# An antibody Fv against a Pseudomonas DUF3077 protein

The surface we are looking at belongs to a DUF3077 domain-containing protein from Pseudomonas. The binder, an antibody Fv, covered a loop, the helix following it, and a second helical stretch near the end of the chain.

Here is the target: MKKPIPDPPCIRNTSHYYLINPDLNPADALTHTLELMSGIKTTLDEYICANAGEPGVPMLVNTVHQVQMVQALTSFVLQRDEQAP

And here is the starting Fv: VH: DVQLQESGPSLVKPSQTLSLTCSVTGDLVSVRAWSWIRKFPGNRLEYMGYVVNETFSYYNPSLKSRISITRDTSKNQYYLDLNSVTTEDTATYYCANRYLDYWGQGTLVTVSA VL: DIVLTQSPATLSVTPGNSVSLSCRASQSIKKNLHWYQQKSHESPRLLIKYASELESGIPSRFRGRGRGTRFRLSINSVETEDFGMYFCQQSRRSPYTFGGGTKLEIK

Predicted complex (target, then binder):
Amino acid sequence: MKKPIPDPPCIRNTSHYYLINPDLNPADALTHTLELMSGIKTTLDEYICANAGEPGVPMLVNTVHQVQMVQALTSFVLQRDEQAP
Amino acid sequence: DVQLQESGPSLVKPSQTLSLTCSVTGDLVSVRAWSWIRKFPGNRLEYMGYVVNETFSYYNPSLKSRISITRDTSKNQYYLDLNSVTTEDTATYYCANRYLDYWGQGTLVTVSA
Amino acid sequence: DIVLTQSPATLSVTPGNSVSLSCRASQSIKKNLHWYQQKSHESPRLLIKYASELESGIPSRFRGRGRGTRFRLSINSVETEDFGMYFCQQSRRSPYTFGGGTKLEIK
């Protein structure tokens, strides 16, 4: 059986869509992360609210808690970065 | 798509607090980081700071003791409060996203007796 | 703070000619340099991000280049709509800072 040939640099097929500018400074990257997390949380909150009582919703509530932990850790690092001389 | 509109007084007396509102349409205030910038007479621009959420805001050290940037996600607005203004705070004030990709129209605030 | 020095302060040009504007940083900002245009009574408009990336909707006659401490904005075949103020802005470190501007005016 022939091995499929992956696209070696294109294993990051999302690379052009999600390519990170190498000059992006850490504070901006952390801010982008917080923005993405807020969007994810908003989507989860809307679904949980609209589907209260459905099977699977408790898993999504747990996911919201994980998003909140990511937000907290990211904010902590951002605060340190913006306060550094 | 996204539109930012500054509002507030155009004249403020020295020692008062300058308070401005940015109304956002076409995006959610809750999912973006937002900033205030001002342009002094003579074309000098100053980045004043930004707000990410209720637990983190960044303020330019030149303004740190006088500035507060807050938001109200239910009204889809964010705010600038600048305390103890002087005539040196006369400027056009702009709201913008954190990265300055898009800006409001600007509002001139004059500080004079 | 990172100081950005723009030169010249004023640049007079006849429409159809090409110009180049300079921005110099007090320390290396790699490619974290952005260019804005501001016409009278308008808000700043982003032209170039990260020194050389043309913003969507900006005419291709605008080109940016440079890195480190020396940056240039070029406008090929200036059009009458191009007159106004041009600012550079760095995003390498907080606070973001701006250059003092170059006024592009009709000769």

All the structures and binding effects I describe were computed, not measured. HC and LC mark the binder's heavy and light chains, each numbered sequentially, and residues without either label are the target's.

At the outset, the light chain met the loop from N21 to N25. The heavy chain lay along the helix from D28 to G39 and reached across to L78, Q79 and E82. Each mutant was built on the current lead and compared with it.

## The helix around E35 and the neighbouring loop

We began with HC Y99→S / LC N32→F / LC E53→T, and predicted binding remained comparable, so the starting design stayed. The tyrosine had lain against D28, T31, H32 and E35, hydrogen bonding to the last two; serine made no lasting contact. The LC changes gave up hydrogen bonds to N21 and the D23 backbone. New contacts, HC R98 with T31 and LC R92 with N25, may have compensated.

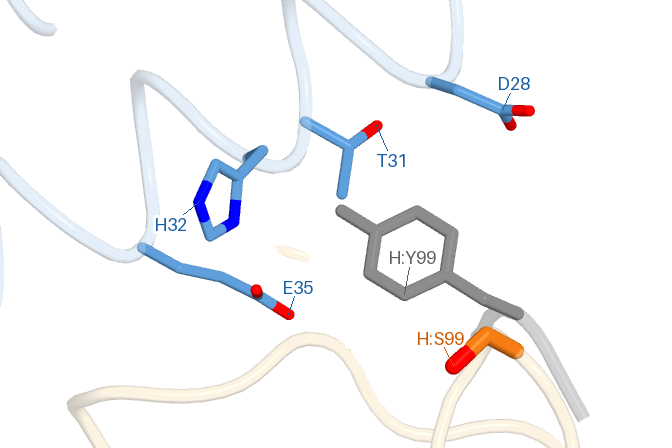
HC Y99→S beside target D28, T31, H32 and E35, with the old side chain gray, the new one orange and target residues blue. Here and below, any dashes link polar atoms that lie close in one sampled model; the discussion ignores those that don't recur across predictions.

It would seem that HC R32→G / LC Y96→F left predicted affinity far lower. No reliable pose emerged, so explanations are tentative. Phenylalanine lacks the hydroxyl that had bonded to D28. The arginine had only grazed E35, but glycine might have loosened CDR-H1.

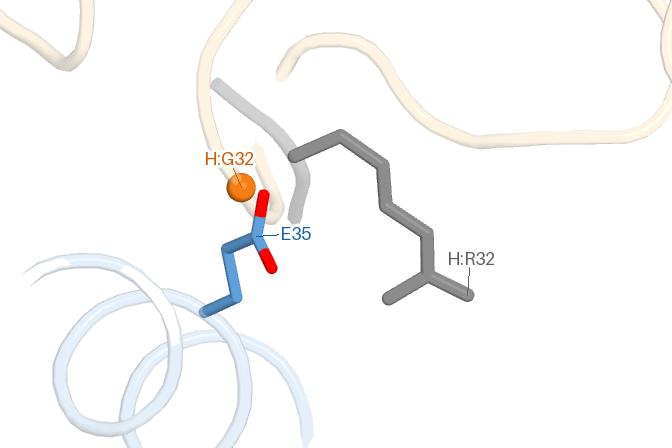
HC R32→G near target E35, with the mutant laid onto the earlier design's pose.

The outcome of HC A33→V / LC E53→T / LC Y96→R was a more stable modelled complex, and this became the current lead. Valine kept the backbone hydrogen bond to E35 and added contact with T31 and E35. At LC 96, a hydrogen bond to D28 became a salt bridge, a natural pairing for an acidic surface. Threonine again lost the bond to N21. Both gains plausibly helped, though neither was tested alone.

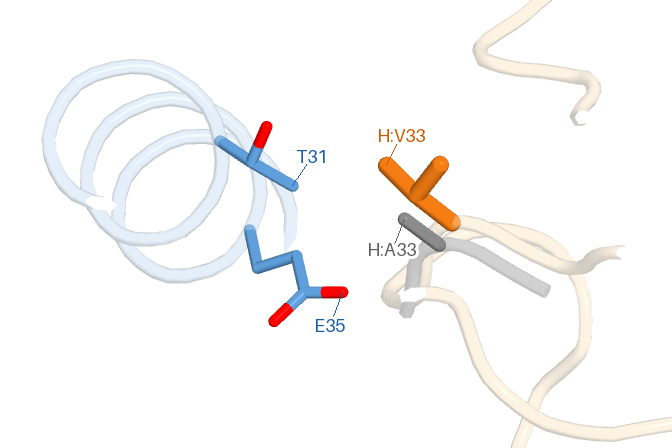
HC A33→V with target T31 and E35.

Next came HC R32→G / LC K31→R / LC R96→K, and predicted affinity worsened sharply, again without a trustworthy pose. LC K31 had rested against D23, and LC R96 had paired with D28. Lysine keeps the charge with less reach, but the recurring HC glycine was just as plausible a cause.

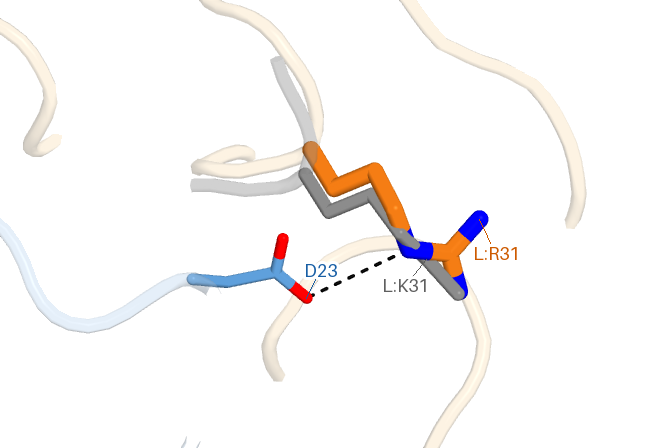
LC K31→R beside target D23.

With HC Y99→W / LC K31→R, the binder was predicted to bind more readily, and both changes entered the lead. Tryptophan covered the same stretch from D28 to E35, keeping a hydrogen bond to E35 while losing those to H32. LC R31 added a salt bridge to D23, and HC R32 settled against E35. A broader ring and better charge pairing probably outweighed the lost bonds.

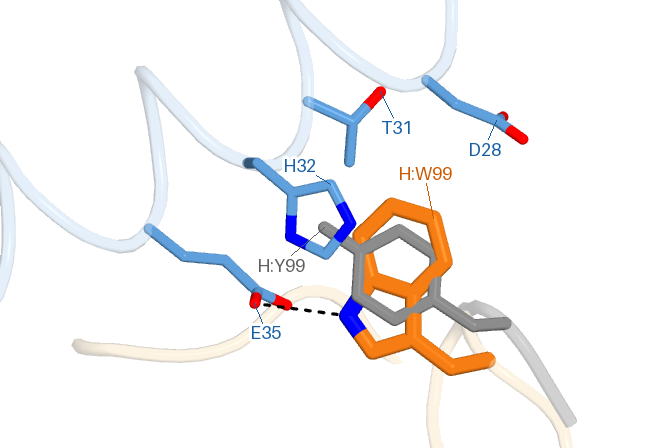
HC Y99→W against target D28, T31, H32 and E35.

## CDR-H2, E82 and the light-chain edge

Predicted binding after HC Y50→Q / HC F56→I / HC Y58→M deteriorated greatly. All three aromatics had touched E82, with HC Y50 hydrogen bonding to it, and none of the replacements did. Isoleucine met S75 and Q79, and methionine met L78. HC W99 also lost close contact with T31 and E35, suggesting that the disturbance spread.

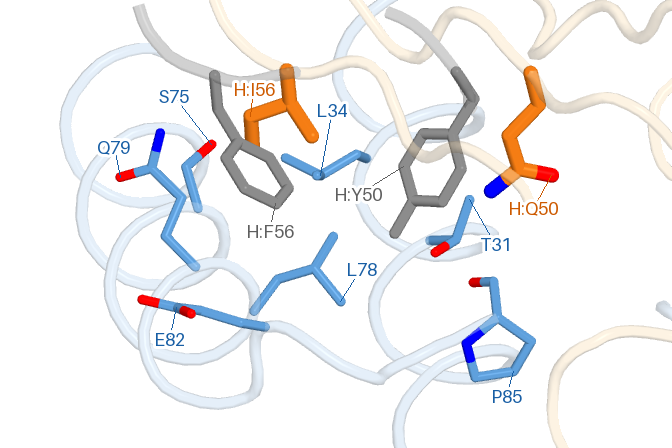
HC F56→I and HC Y50→Q, with target residues including T31, L78, Q79 and E82.

HC N53→Y / LC N32→I appeared to leave affinity lower in the prediction. Asparagine at HC 53 had scarcely reached S75, whereas tyrosine lay against L34 and Q71 and hydrogen bonded to S38 and Q71. But isoleucine exchanged a hydrogen bond to the D23 backbone for simple contact with N25, and HC R32 left E35. Notice that new contacts did not guarantee a better design.

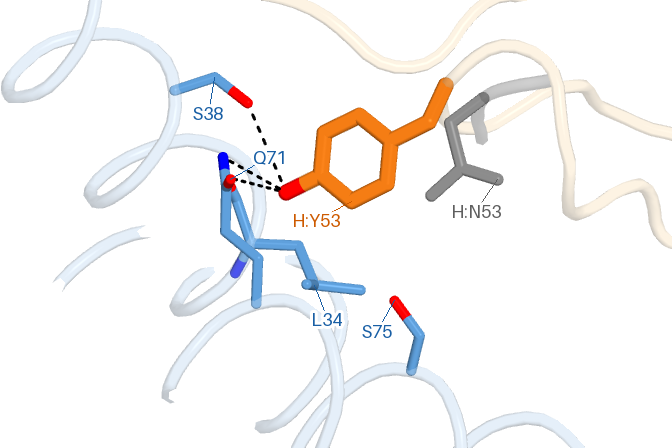
HC N53→Y among target L34, S38, Q71 and S75.

HC Y58→S / HC R98→K / LC R92→S left the modelled complex about as stable, and the lead stood. Serine at HC 58 hydrogen bonded to E82, where tyrosine had simply rested. Lysine lost arginine's salt bridge to E82, but kept the one to D28 and bonded to T31. LC 92 lost its backbone bond to N25. The trades apparently balanced.

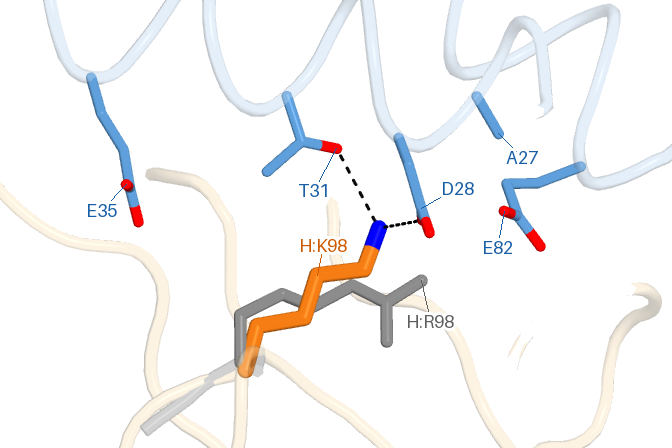
HC R98→K with target A27, D28, T31, E35 and E82.

Then came HC F56→L / LC R31→Y / LC R92→L, and predicted affinity worsened. Leucine at HC 56 met S75 and Q79, letting go of L78 and E82. Tyrosine still touched D23 but could not form a salt bridge, and the LC 92 bond to N25 disappeared. Losing both the ring and the charge pair probably cost more than new hydrogen bonds elsewhere returned.

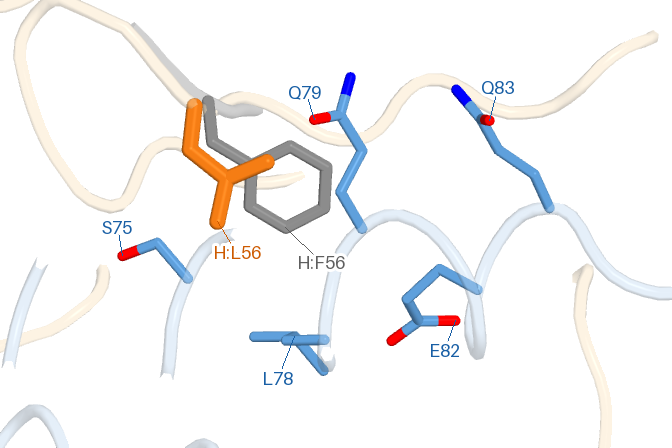
HC F56→L beside target S75, L78, Q79, E82 and Q83.

## Across the two helices

Given HC S30→A / HC W99→Y, the binder was expected to bind less readily. Position HC 30 was marginal before and after, just brushing S38. Tyrosine regained its hydrogen bonds to H32, while LC R92 lost its bond to N25. This hinted that tryptophan's larger face mattered more than those H32 bonds, although the alanine could have contributed.

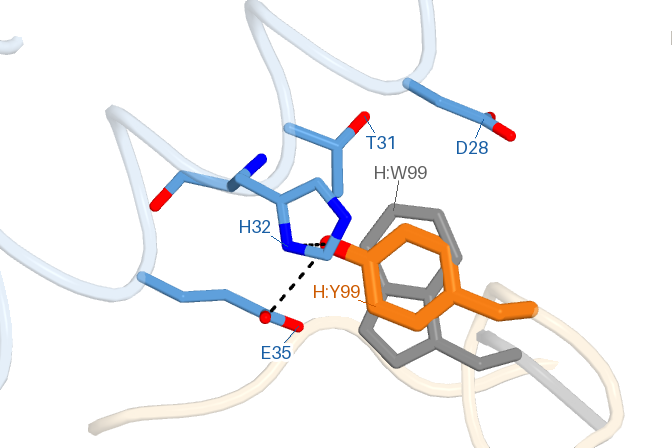
HC W99→Y against target D28, T31, H32 and E35.

Computed binding after HC V52→I / LC S91→M / LC R96→F deteriorated severely. Isoleucine made firmer contact with L34 than valine had. However, methionine lost the backbone hydrogen bond to N25, and phenylalanine lost the salt bridge to D28. Taking a positive partner away from that aspartate was a likely cost.

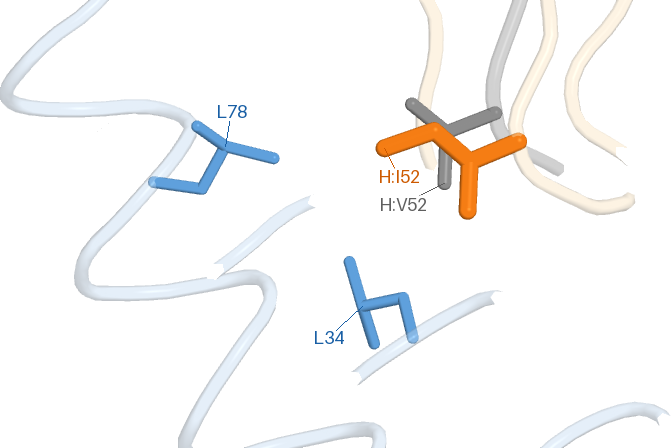
HC V52→I near target L34 and L78.

It would seem that HC Y50→R / HC Y58→M / HC W99→Q left predicted affinity much lower. Arginine gave up tyrosine's hydrogen bond to E82, although methionine touched L78 and E82. Glutamine only skimmed E35, leaving tryptophan's patch uncovered, and HC R98 lost its salt bridge to D28. Positive charge, apparently, was no help without the right placement.

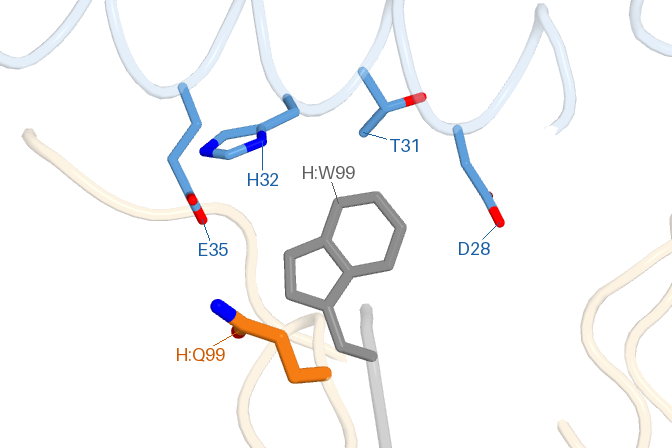
HC W99→Q with target D28, T31, H32 and E35.

HC V52→G / HC F56→G / LC S91→P strongly destabilized the modelled complex. Neither glycine held onto the target, so phenylalanine's contacts with L78, Q79 and E82 vanished. Proline, which restricts the backbone, lost the hydrogen bond to N25. Fresh contacts from HC E54 to L34 and Q71 evidently could not compensate.

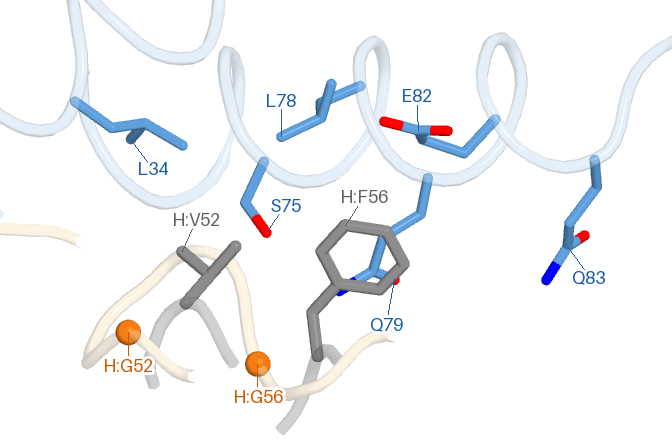
HC F56→G and HC V52→G, with target residues including L34, L78, Q79 and E82.

We then had HC R32→G / HC F56→V, and predicted affinity worsened greatly. Glycine all but lost arginine's contact with E35. Valine met only S75, abandoning the surface phenylalanine had covered. Both positions had been changed in earlier setbacks, and this pair could not apportion the blame.

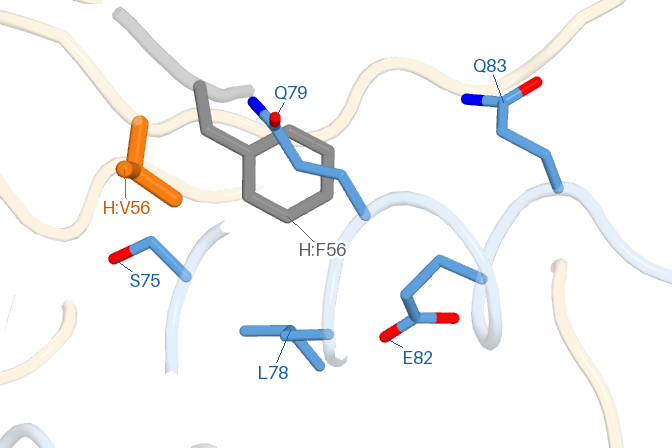
HC F56→V beside target S75, L78, Q79, E82 and Q83.

## Around S38, N25 and E82

With HC V31→I / LC S91→L / LC S94→Q, the binder was predicted to bind more readily, and this became the current lead. Isoleucine covered S38 and G39 as valine had, and leucine preserved the backbone bond to N25. Glutamine kept the hydrogen bond to E82 and also lay against it. The larger side chains may have fitted more snugly, but the contacts explain the gain only partly.

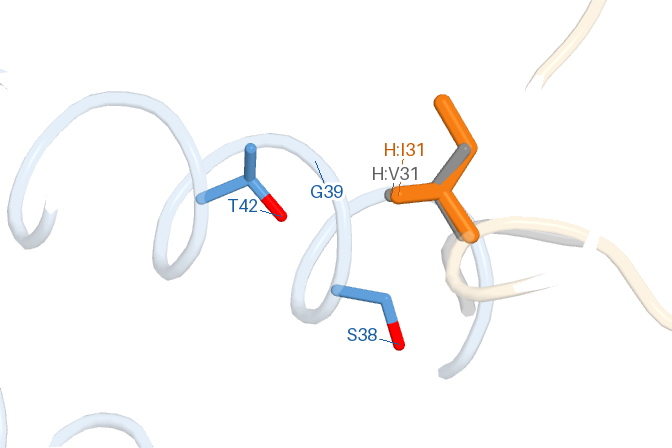
HC V31→I with target S38, G39 and T42.

Predicted binding after HC W99→S / LC L91→S / LC Q94→S deteriorated sharply. The LC serines kept the hydrogen bonds to N25 and E82, though the closer fit against E82 went. Serine at HC 99 lost everything tryptophan had touched. That was probably costly, but the same serine was tolerated in the first mutant, so its effect seemed to depend on context.

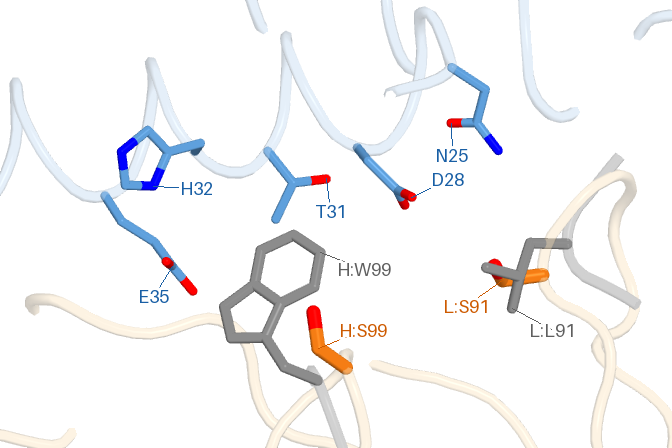
HC W99→S and LC L91→S, with target N25, D28, T31, H32 and E35.

## What this surface asks of a binder

The best design combined HC V31→I / HC A33→V / HC Y99→W with LC K31→R / LC E53→T / LC S91→L / LC S94→Q / LC Y96→R. It had a confidently modelled interface and was predicted to bind far better than the start.

Here is its sequence: VH: DVQLQESGPSLVKPSQTLSLTCSVTGDLVSIRVWSWIRKFPGNRLEYMGYVVNETFSYYNPSLKSRISITRDTSKNQYYLDLNSVTTEDTATYYCANRWLDYWGQGTLVTVSA VL: DIVLTQSPATLSVTPGNSVSLSCRASQSIKRNLHWYQQKSHESPRLLIKYASTLESGIPSRFRGRGRGTRFRLSINSVETEDFGMYFCQQLRRQPRTFGGGTKLEIK

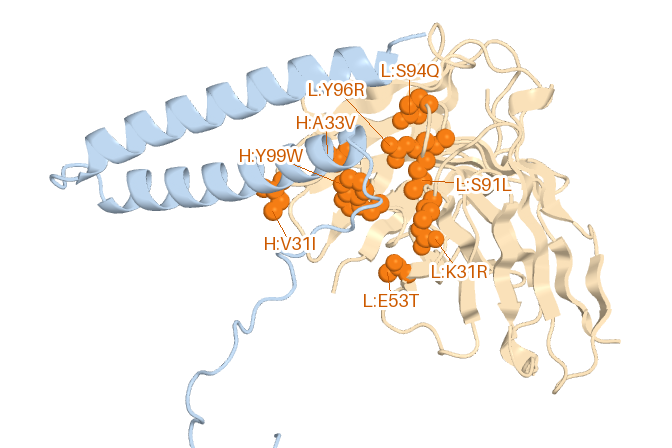
The whole final complex, with the target pale blue, the binder pale orange, and side chains that differ from the start as orange spheres.

So what did the predictions favor? They favored positive partners for the target's aspartates: arginine at LC 31 for D23, and arginine at LC 96 plus arginine or lysine at HC 98 for D28. Along the helix from D28 to G39, they favored tryptophan at HC 99, valine at HC 33 and isoleucine at HC 31. On the other helix, they favored phenylalanine at HC 56 over L78 and Q79, with HC Y50 and LC Q94 hydrogen bonding to E82. At LC 91, they favored keeping the backbone bond to N25.

These preferences came from combined changes, as did the warnings. The predictions argued against glycine at HC 32, phenylalanine at LC 96, methionine or proline at LC 91, and giving up the aromatic ring at HC 50 or HC 56.